Scientist: The target is a ribosomal subunit interface protein from unclassified Candidatus Rokubacteria, possibly a single domain of it: MAAIKIEFRGSGEGRALRARVSAQLTGLVDALEFRPTSVRATFTDENGPKGGNAFRCALEVRLPRRTAVHVEAVSTTPRLAFDGGLAKLERQLARVRDTARALKRRPKKYFVAKRALSP

The starting binder is a nanobody, numbered sequentially along its chain: QVQLQESGGGLVQPGGSLRLSCAASGSISRIPRFGWYRQAPGKQREQVATILSGGLTKYADSVKGRFTISRDNAKNTVYLQMNSLKPEDTAVYYCNAQTFDDSDGEYSSWGQGTQVTVSS

Co-folded model of the target and the binder:
């Protein structure tokens, strides 16, 4: 049930880029063990009035019962910024997976006694 | 479109190992998703493992802990390391690339398959 939202700030969107981003983020969602509640991509043209080669892609994935994962990348084109951001996002999501697997090894039958000492 | 060719299948005893290779006709560094699929006689093709361009992987429950998918962009090859093989793993294994063409949208490329037989 993930909603995928794609936003362009400071420049017009490319139809082909929007379609590529949508397809690749859909593929990412399909590869996750958890279903994210939302996925957002935000593109920002960071150039001055003269133009240039600085484009930002911010990616956010919200997960049930967890802090959202946020990454950003800047590159010479919006597509390259997306490629860099996506690679970072995949690494961060792998860390979330690995942390979740480690927590499953905690002894549960003694959990109440130890929980009484925390926050 | 990228062309894919699998190799590395064969006959192996239970508990044995095989490494499947999927050679691509061009650069794989920008291909968003590769997968290994298998089809046993009388069954539907099923997903075995997936690897994304950034390295995130997913496995079918039946192969977790035994199989490992990897990609080597320098060799334009995707691998499936299969350990602790069981008779239930007997199938034709297919490599798949799912990619995006800016002009034509999403498309898939499939290899021809390689037979894996796990038998005493």
């Amino acid at each position: 049930m993930a909603a995928i939202k794609i936003e362009f700030r400071g420049s017009g969107e490319g139809r082909a880029l929007r379609a590529r981003v949508s397809a690749q983020l859909t593929g990412l969602v399909d590869a996750l063990e958890f279903r994210p509640t939302s996925v957002r991509a935000t593109f920002t043209d960071e150039n001055g009035p003269k133009g240039g080669n600085a484009f930002r892609c911010a990616l956010e994935v919200r997960l049930p019962r967890r802090t959202a994962v946020h990454v950003e990348a800047v590159s010479t084109t919006p597509r390259l910024a997306f490629d860099g951001g996506l690679a970072k996002l995949e690494r961060q999501l792998a860390r979330v997976r690995d942390t979740a697997r480690a927590l499953k090894r905690r002894p549960k039958k003694y959990f109440v006694a130890k929980r009484a000492l925390s926050p | 479109q990228v062309q894919l060719q699998e190799s590395g299948g064969g006959l192996v005893q239970p508990g044995g190992s095989l490494r499947l290779s999927c050679a691509a006709s061009g650069s794989i560094s920008r291909i968003p998703r590769f997968g290994w699929y298998r089809q046993a006689p009388g069954k539907q093709r099923e997903q075995v493992a997936t690897i994304l361009s950034g390295g995130l992987t997913k496995y079918a429950d039946s192969v977790k802990g035994r199989f490992t998918i990897s990609r080597d962009n320098a060799k334009n090859t995707v691998y499936l390391q299969m350990n602790s093989l069981k008779p239930e793993d007997t199938a034709v294994y297919y490599c798949n690339a799912q990619t995006f063409d800016d002009s034509d949208g999403e498309y898939s490329s499939w290899g021809q398959g390689t037979q894996v037989t796990v038998s005493s």

Colleague: All structures and effects on binding discussed here are computed, not measured.

Scientist: The first step changes the binder's L to I at position 52, in CDR2. What happens?

Colleague: Predicted affinity falls sharply, so the starting design remains the current lead. L52 rests against the target's L28, A31 and E90, whereas the variant cannot be placed on the target with confidence. Isoleucine is just as hydrophobic but branches closer to the backbone, which suggests that this spot depends on side-chain shape.

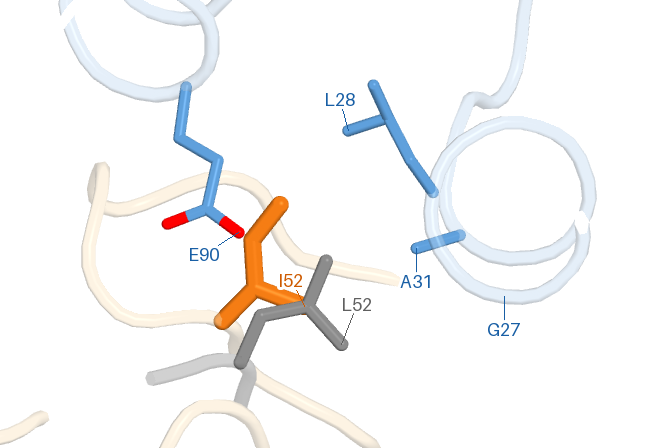
L to I at position 52 beside target G27, L28, A31 and E90, with the old side chain gray, the new one orange and target residues blue. Here and below, any dashes link polar atoms that lie close in one sampled model; the text counts only contacts that most of the models share.

Scientist: What about T to S at position 57, in CDR2, together with T to N at position 99, in CDR3?

Colleague: The pair is expected to enhance affinity, and both mutations enter the current lead. S57 keeps the backbone hydrogen bond that T57 makes to the target's R97, and neither residue at position 99 touches the target consistently. The contacts don't explain the gain, and neither mutation can be credited alone.

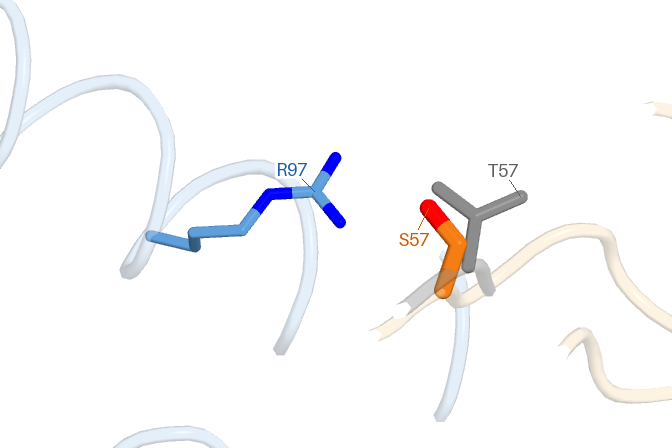
T to S at position 57, with target R97.

Scientist: Next come K to Y at position 58, in CDR2, and D to E at position 102, in CDR3.

Colleague: Together they are predicted to impair binding, and neither is kept. The binder's K58 hydrogen-bonds to the backbone of target D30 and lies against A31; Y58 retains only the A31 contact. The binder's D102 touches target A16 and forms a salt bridge with R20, while the longer E102 just grazes A16. Binder L52 also loses touch with A31. Either lost polar interaction could contribute.

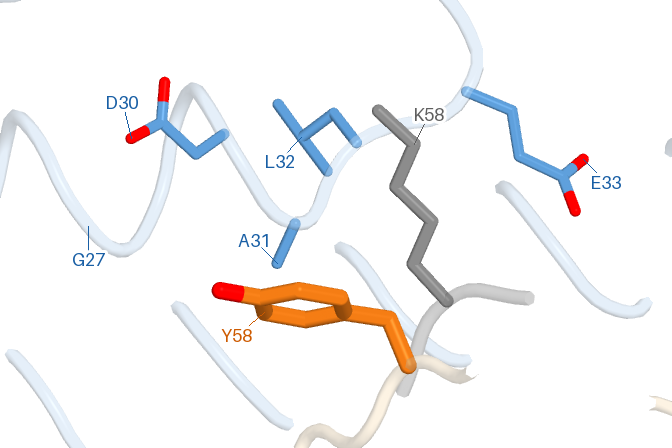
K to Y at position 58, near target D30, A31 and E33.

Scientist: How does F to D at position 100, in CDR3, fare?

Colleague: It is expected to reduce affinity greatly, so F100 stays. That ring lies across A19, R20 and A23 on a target helix, and with aspartate no reliable binding arrangement emerges. An acid might seem a good partner for R20, but a small charged group probably cannot replace a broad nonpolar face against alanines and the stem of an arginine.

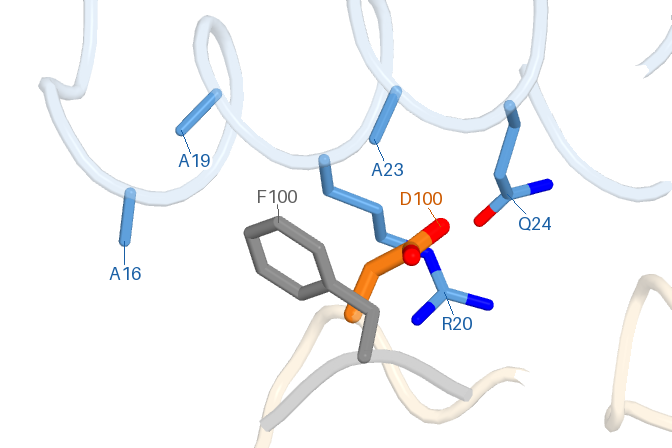
F to D at position 100, with target A19, R20 and A23.

Scientist: And L to Y at position 52?

Colleague: Predicted affinity drops steeply, and the current lead is unchanged. Leucine's fit against target L28, A31 and E90 gives way to an uncertain placement of the binder. Tyrosine is bulkier and has a polar tip, so it may not fit between these helical residues. Taken with the isoleucine result, this suggests a snug site suited to leucine.

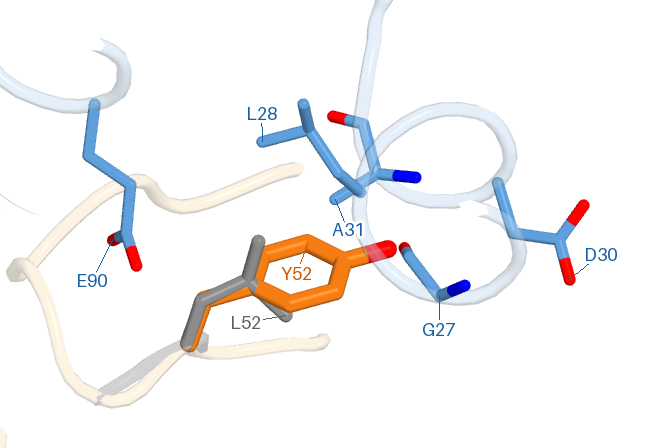
L to Y at position 52, with the variant laid onto the earlier design's pose near target L28, A31 and E90.

Scientist: Suppose L to Y at position 52 comes with S to N at position 57.

Colleague: That combination is predicted to impair binding severely and is dropped. The current lead has L52 nestled against the target and the backbone of S57 bonded to target R97, but the variant has no trustworthy pose in which to assess either. Y52 alone already causes a large predicted loss, so this says little about asparagine.

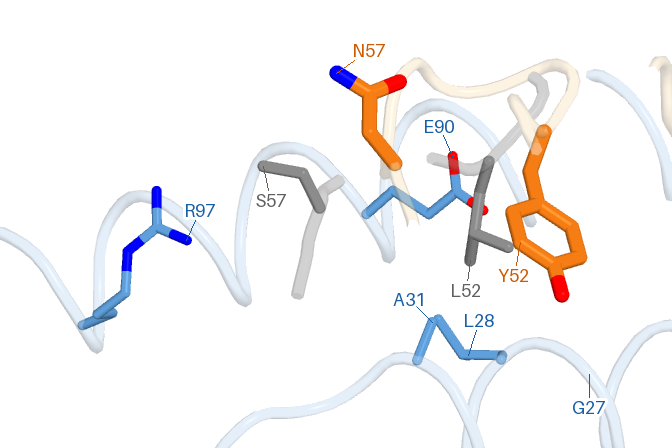
L to Y at position 52 and S to N at position 57, with target L28, A31, E90 and R97.

Scientist: What if L to Y at position 52 is paired with E to L at position 106, in CDR3?

Colleague: Predicted affinity again falls a long way, and neither mutation carries forward. The binder's E106 leans on target A23, a nonpolar neighbour that leucine could in principle suit. With Y52 present, though, the binder's position is unresolved, and the effect of L106 itself stays unknown.

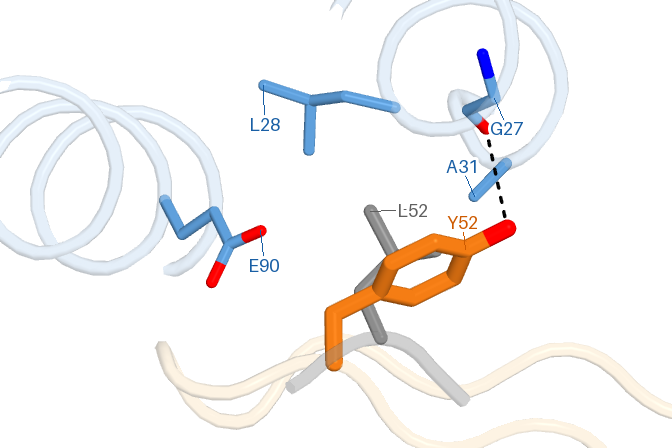
L to Y at position 52, shown with target G27, L28, A31 and E90.

Scientist: The next step is F to Y at position 100.

Colleague: This is expected to reduce affinity, so the current lead keeps phenylalanine. Y100 still covers target R20 and A23 and adds a hydrogen bond from its backbone to R20, but it loses the A19 contact. Elsewhere, binder S53 gains a hydrogen bond to target E90. The added hydroxyl may sit poorly on this largely nonpolar patch, although the contacts don't settle the cause. Extra hydrogen bonds do not guarantee better predicted binding.

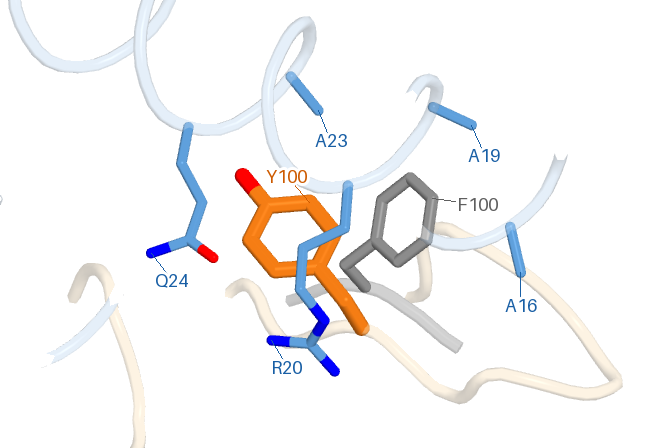
F to Y at position 100, beside target A19, R20 and A23.

Scientist: What does K to F at position 58 do?

Colleague: It is predicted to impair binding heavily and is set aside. Lysine offers a flexible stem to target A31 and a hydrogen-bond donor to the backbone of D30. Phenylalanine cannot donate that bond, and its variant finds no dependable pose. The earlier Y58 variant also lacks the bond, which points to lysine's reach and charged tip being useful here.

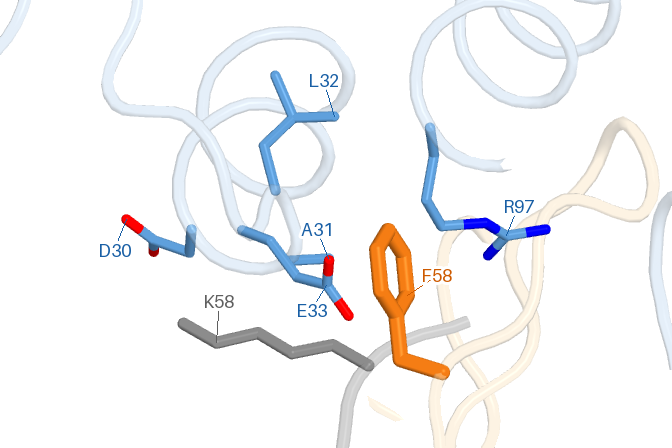
K to F at position 58, with target D30, A31 and E33.

Scientist: Now take S to R at position 53, in CDR2.

Colleague: Predicted affinity rises, and R53 joins the current lead. Serine only brushes target E90, and arginine lightly touches both D83 and E90. A positive charge plausibly suits those acidic neighbours, though no salt bridge appears.

The surrounding contacts shift as well. Binder F100 now reaches target Q24, and binder D104 settles against A16 and R20. Meanwhile, binder G55 and L56 lose their backbone hydrogen bonds to E90, and L56 no longer rests on it. The gain may therefore come from this wider adjustment.

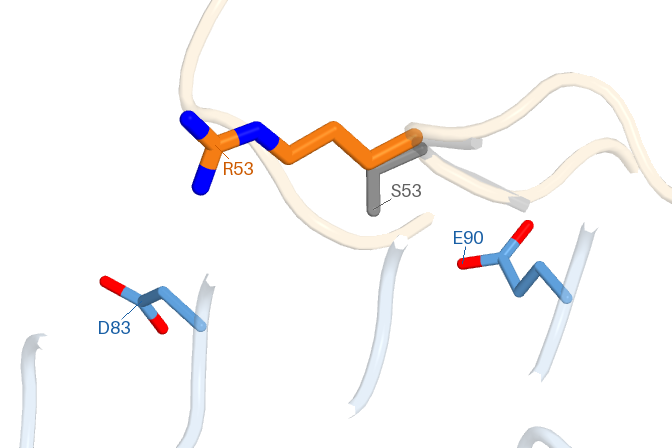
S to R at position 53, with target D83 and E90.

Scientist: What follows from P to S at position 32, in CDR1?

Colleague: The mutation is expected to reduce affinity substantially, so proline is retained. P32 sits against the target's Q24, while the serine variant yields no convincing complex. Proline supplies a nonpolar ring and restricts the backbone, so serine may both remove a contact surface and loosen the loop.

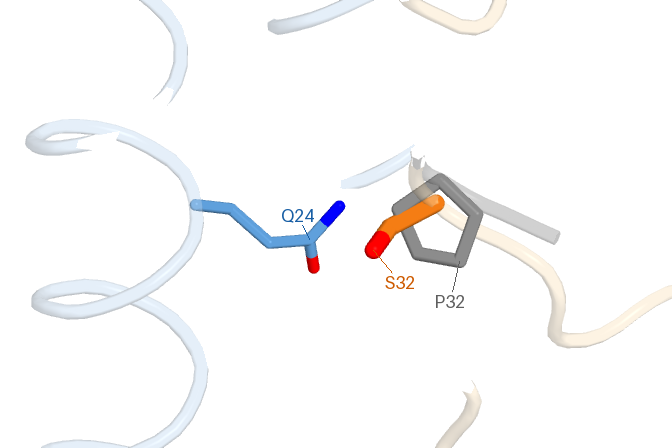
P to S at position 32, next to target Q24.

Scientist: And F to W at position 100?

Colleague: Predicted affinity falls markedly, leaving the current lead as it is. F100 at this stage covers target R20, A23 and Q24; W100 covers A19, R20 and A23, and the binder shifts. Binder D104 loses its contacts with A16 and R20, including the R20 salt bridge. Binder D102 pairs with R20 instead, and binder K58 meets target E33, apparently without making up the loss. The larger ring may push the loop out of register. Neither alternative aromatic matches phenylalanine.

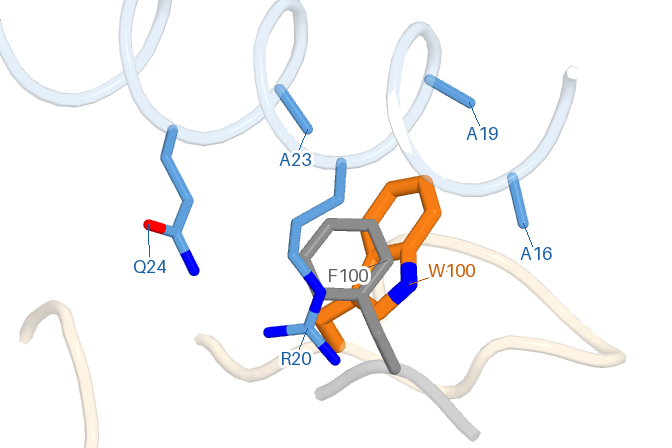
F to W at position 100, with target A19, R20, A23 and Q24.

Scientist: How about F to D at position 100 combined with D to S at position 104, also in CDR3?

Colleague: A large fall in predicted affinity results, and both are discarded. Besides the F100 ring, this removes binder D104, which lies against target A16 and R20 and forms salt bridges with R20 and R79. No pose is well supported afterwards. D100 alone already brings a steep predicted loss in an earlier lead, so serine's share is unclear.

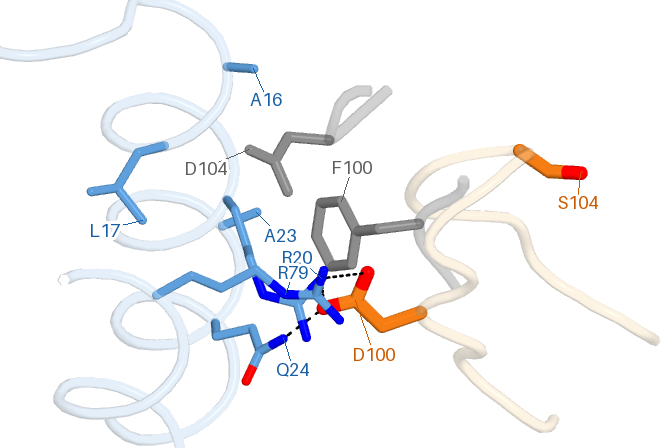
F to D at position 100 and D to S at position 104, with target A16, R20, A23, Q24 and R79.

Scientist: What about D to L at position 104 by itself?

Colleague: It is predicted to impair binding, so D104 stays. Leucine makes no lasting contact with the target, giving up aspartate's packing and its salt bridges to R20 and R79. Binder R53 gains a salt bridge to target D83, binder D102 touches A16, and binder F100 trades Q24 for A19. The net loss suggests that a negative charge is valuable beside those target arginines.

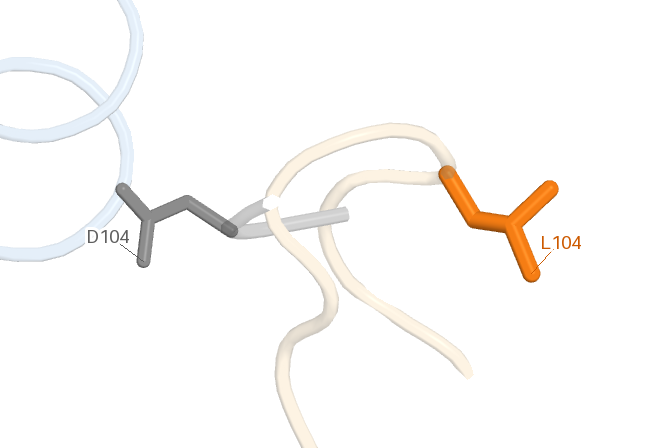
D to L at position 104, with the old binder laid onto the new pose and no target residue close enough to be drawn.

Scientist: Then there is G to Q at position 54, in CDR2.

Colleague: This is expected to enhance affinity, and Q54 becomes part of the current lead. Glycine contributes only a backbone hydrogen bond to target E90. Glutamine preserves it, lays its side chain against A87, E90 and R91, and hydrogen-bonds to R91. It probably helps by covering more of the helix while offering a polar tip to a charged surface.

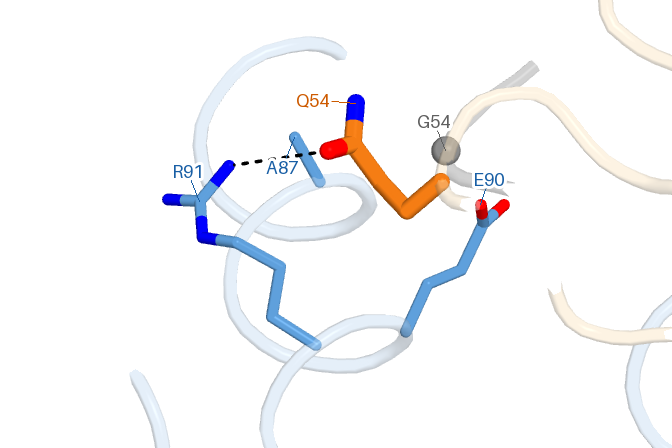
G to Q at position 54, with target A87, E90 and R91.

Scientist: And L to A at position 56, in the same loop?

Colleague: Predicted affinity declines sharply, so leucine remains. In the current lead, L56 fits against target E90, L93 and A94, but with alanine the complex is too uncertain to interpret. A methyl group is probably too short to fill that space, sacrificing hydrophobic contact.

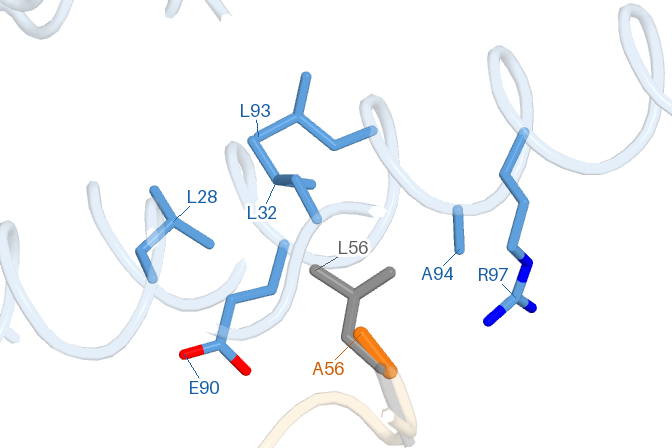
L to A at position 56, with the variant laid onto the earlier design's pose near target E90, L93 and A94.

Scientist: Which design comes out best overall?

Colleague: The one carrying S to R at position 53, G to Q at position 54, T to S at position 57 and T to N at position 99. Its predicted affinity is far above that of the starting design, and its interface is modelled with confidence. The sequence is: QVQLQESGGGLVQPGGSLRLSCAASGSISRIPRFGWYRQAPGKQREQVATILRQGLSKYADSVKGRFTISRDNAKNTVYLQMNSLKPEDTAVYYCNAQNFDDSDGEYSSWGQGTQVTVSS

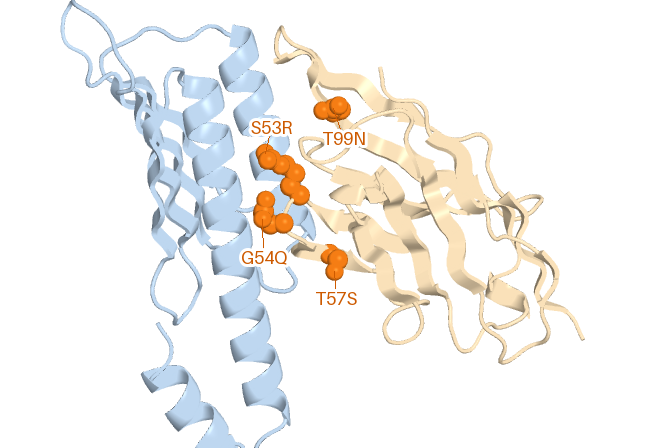
The whole final complex, with the target pale blue, the binder pale orange and side chains that differ from the start as orange spheres.

Scientist: So what does this target want from a binder?

Colleague: The predictions favor closely fitted nonpolar side chains on its helices: binder L52 against target L28, A31 and E90, L56 against E90, L93 and A94, F100 across R20, A23 and Q24, and P32 beside Q24.

Around these, they favor matched polar groups: binder K58 reaching the backbone of target D30, acidic D104 between R20 and R79, Q54 bonding to R91, and basic R53 near D83 and E90. Binder S57 and N99 are supported only as a pair.

They argue against reshaping or enlarging L52, shrinking L56, swapping P32 for serine, putting an aromatic at position 58, or making position 104 hydrophobic. At position 100, they disfavor both an acid and a larger or more polar ring.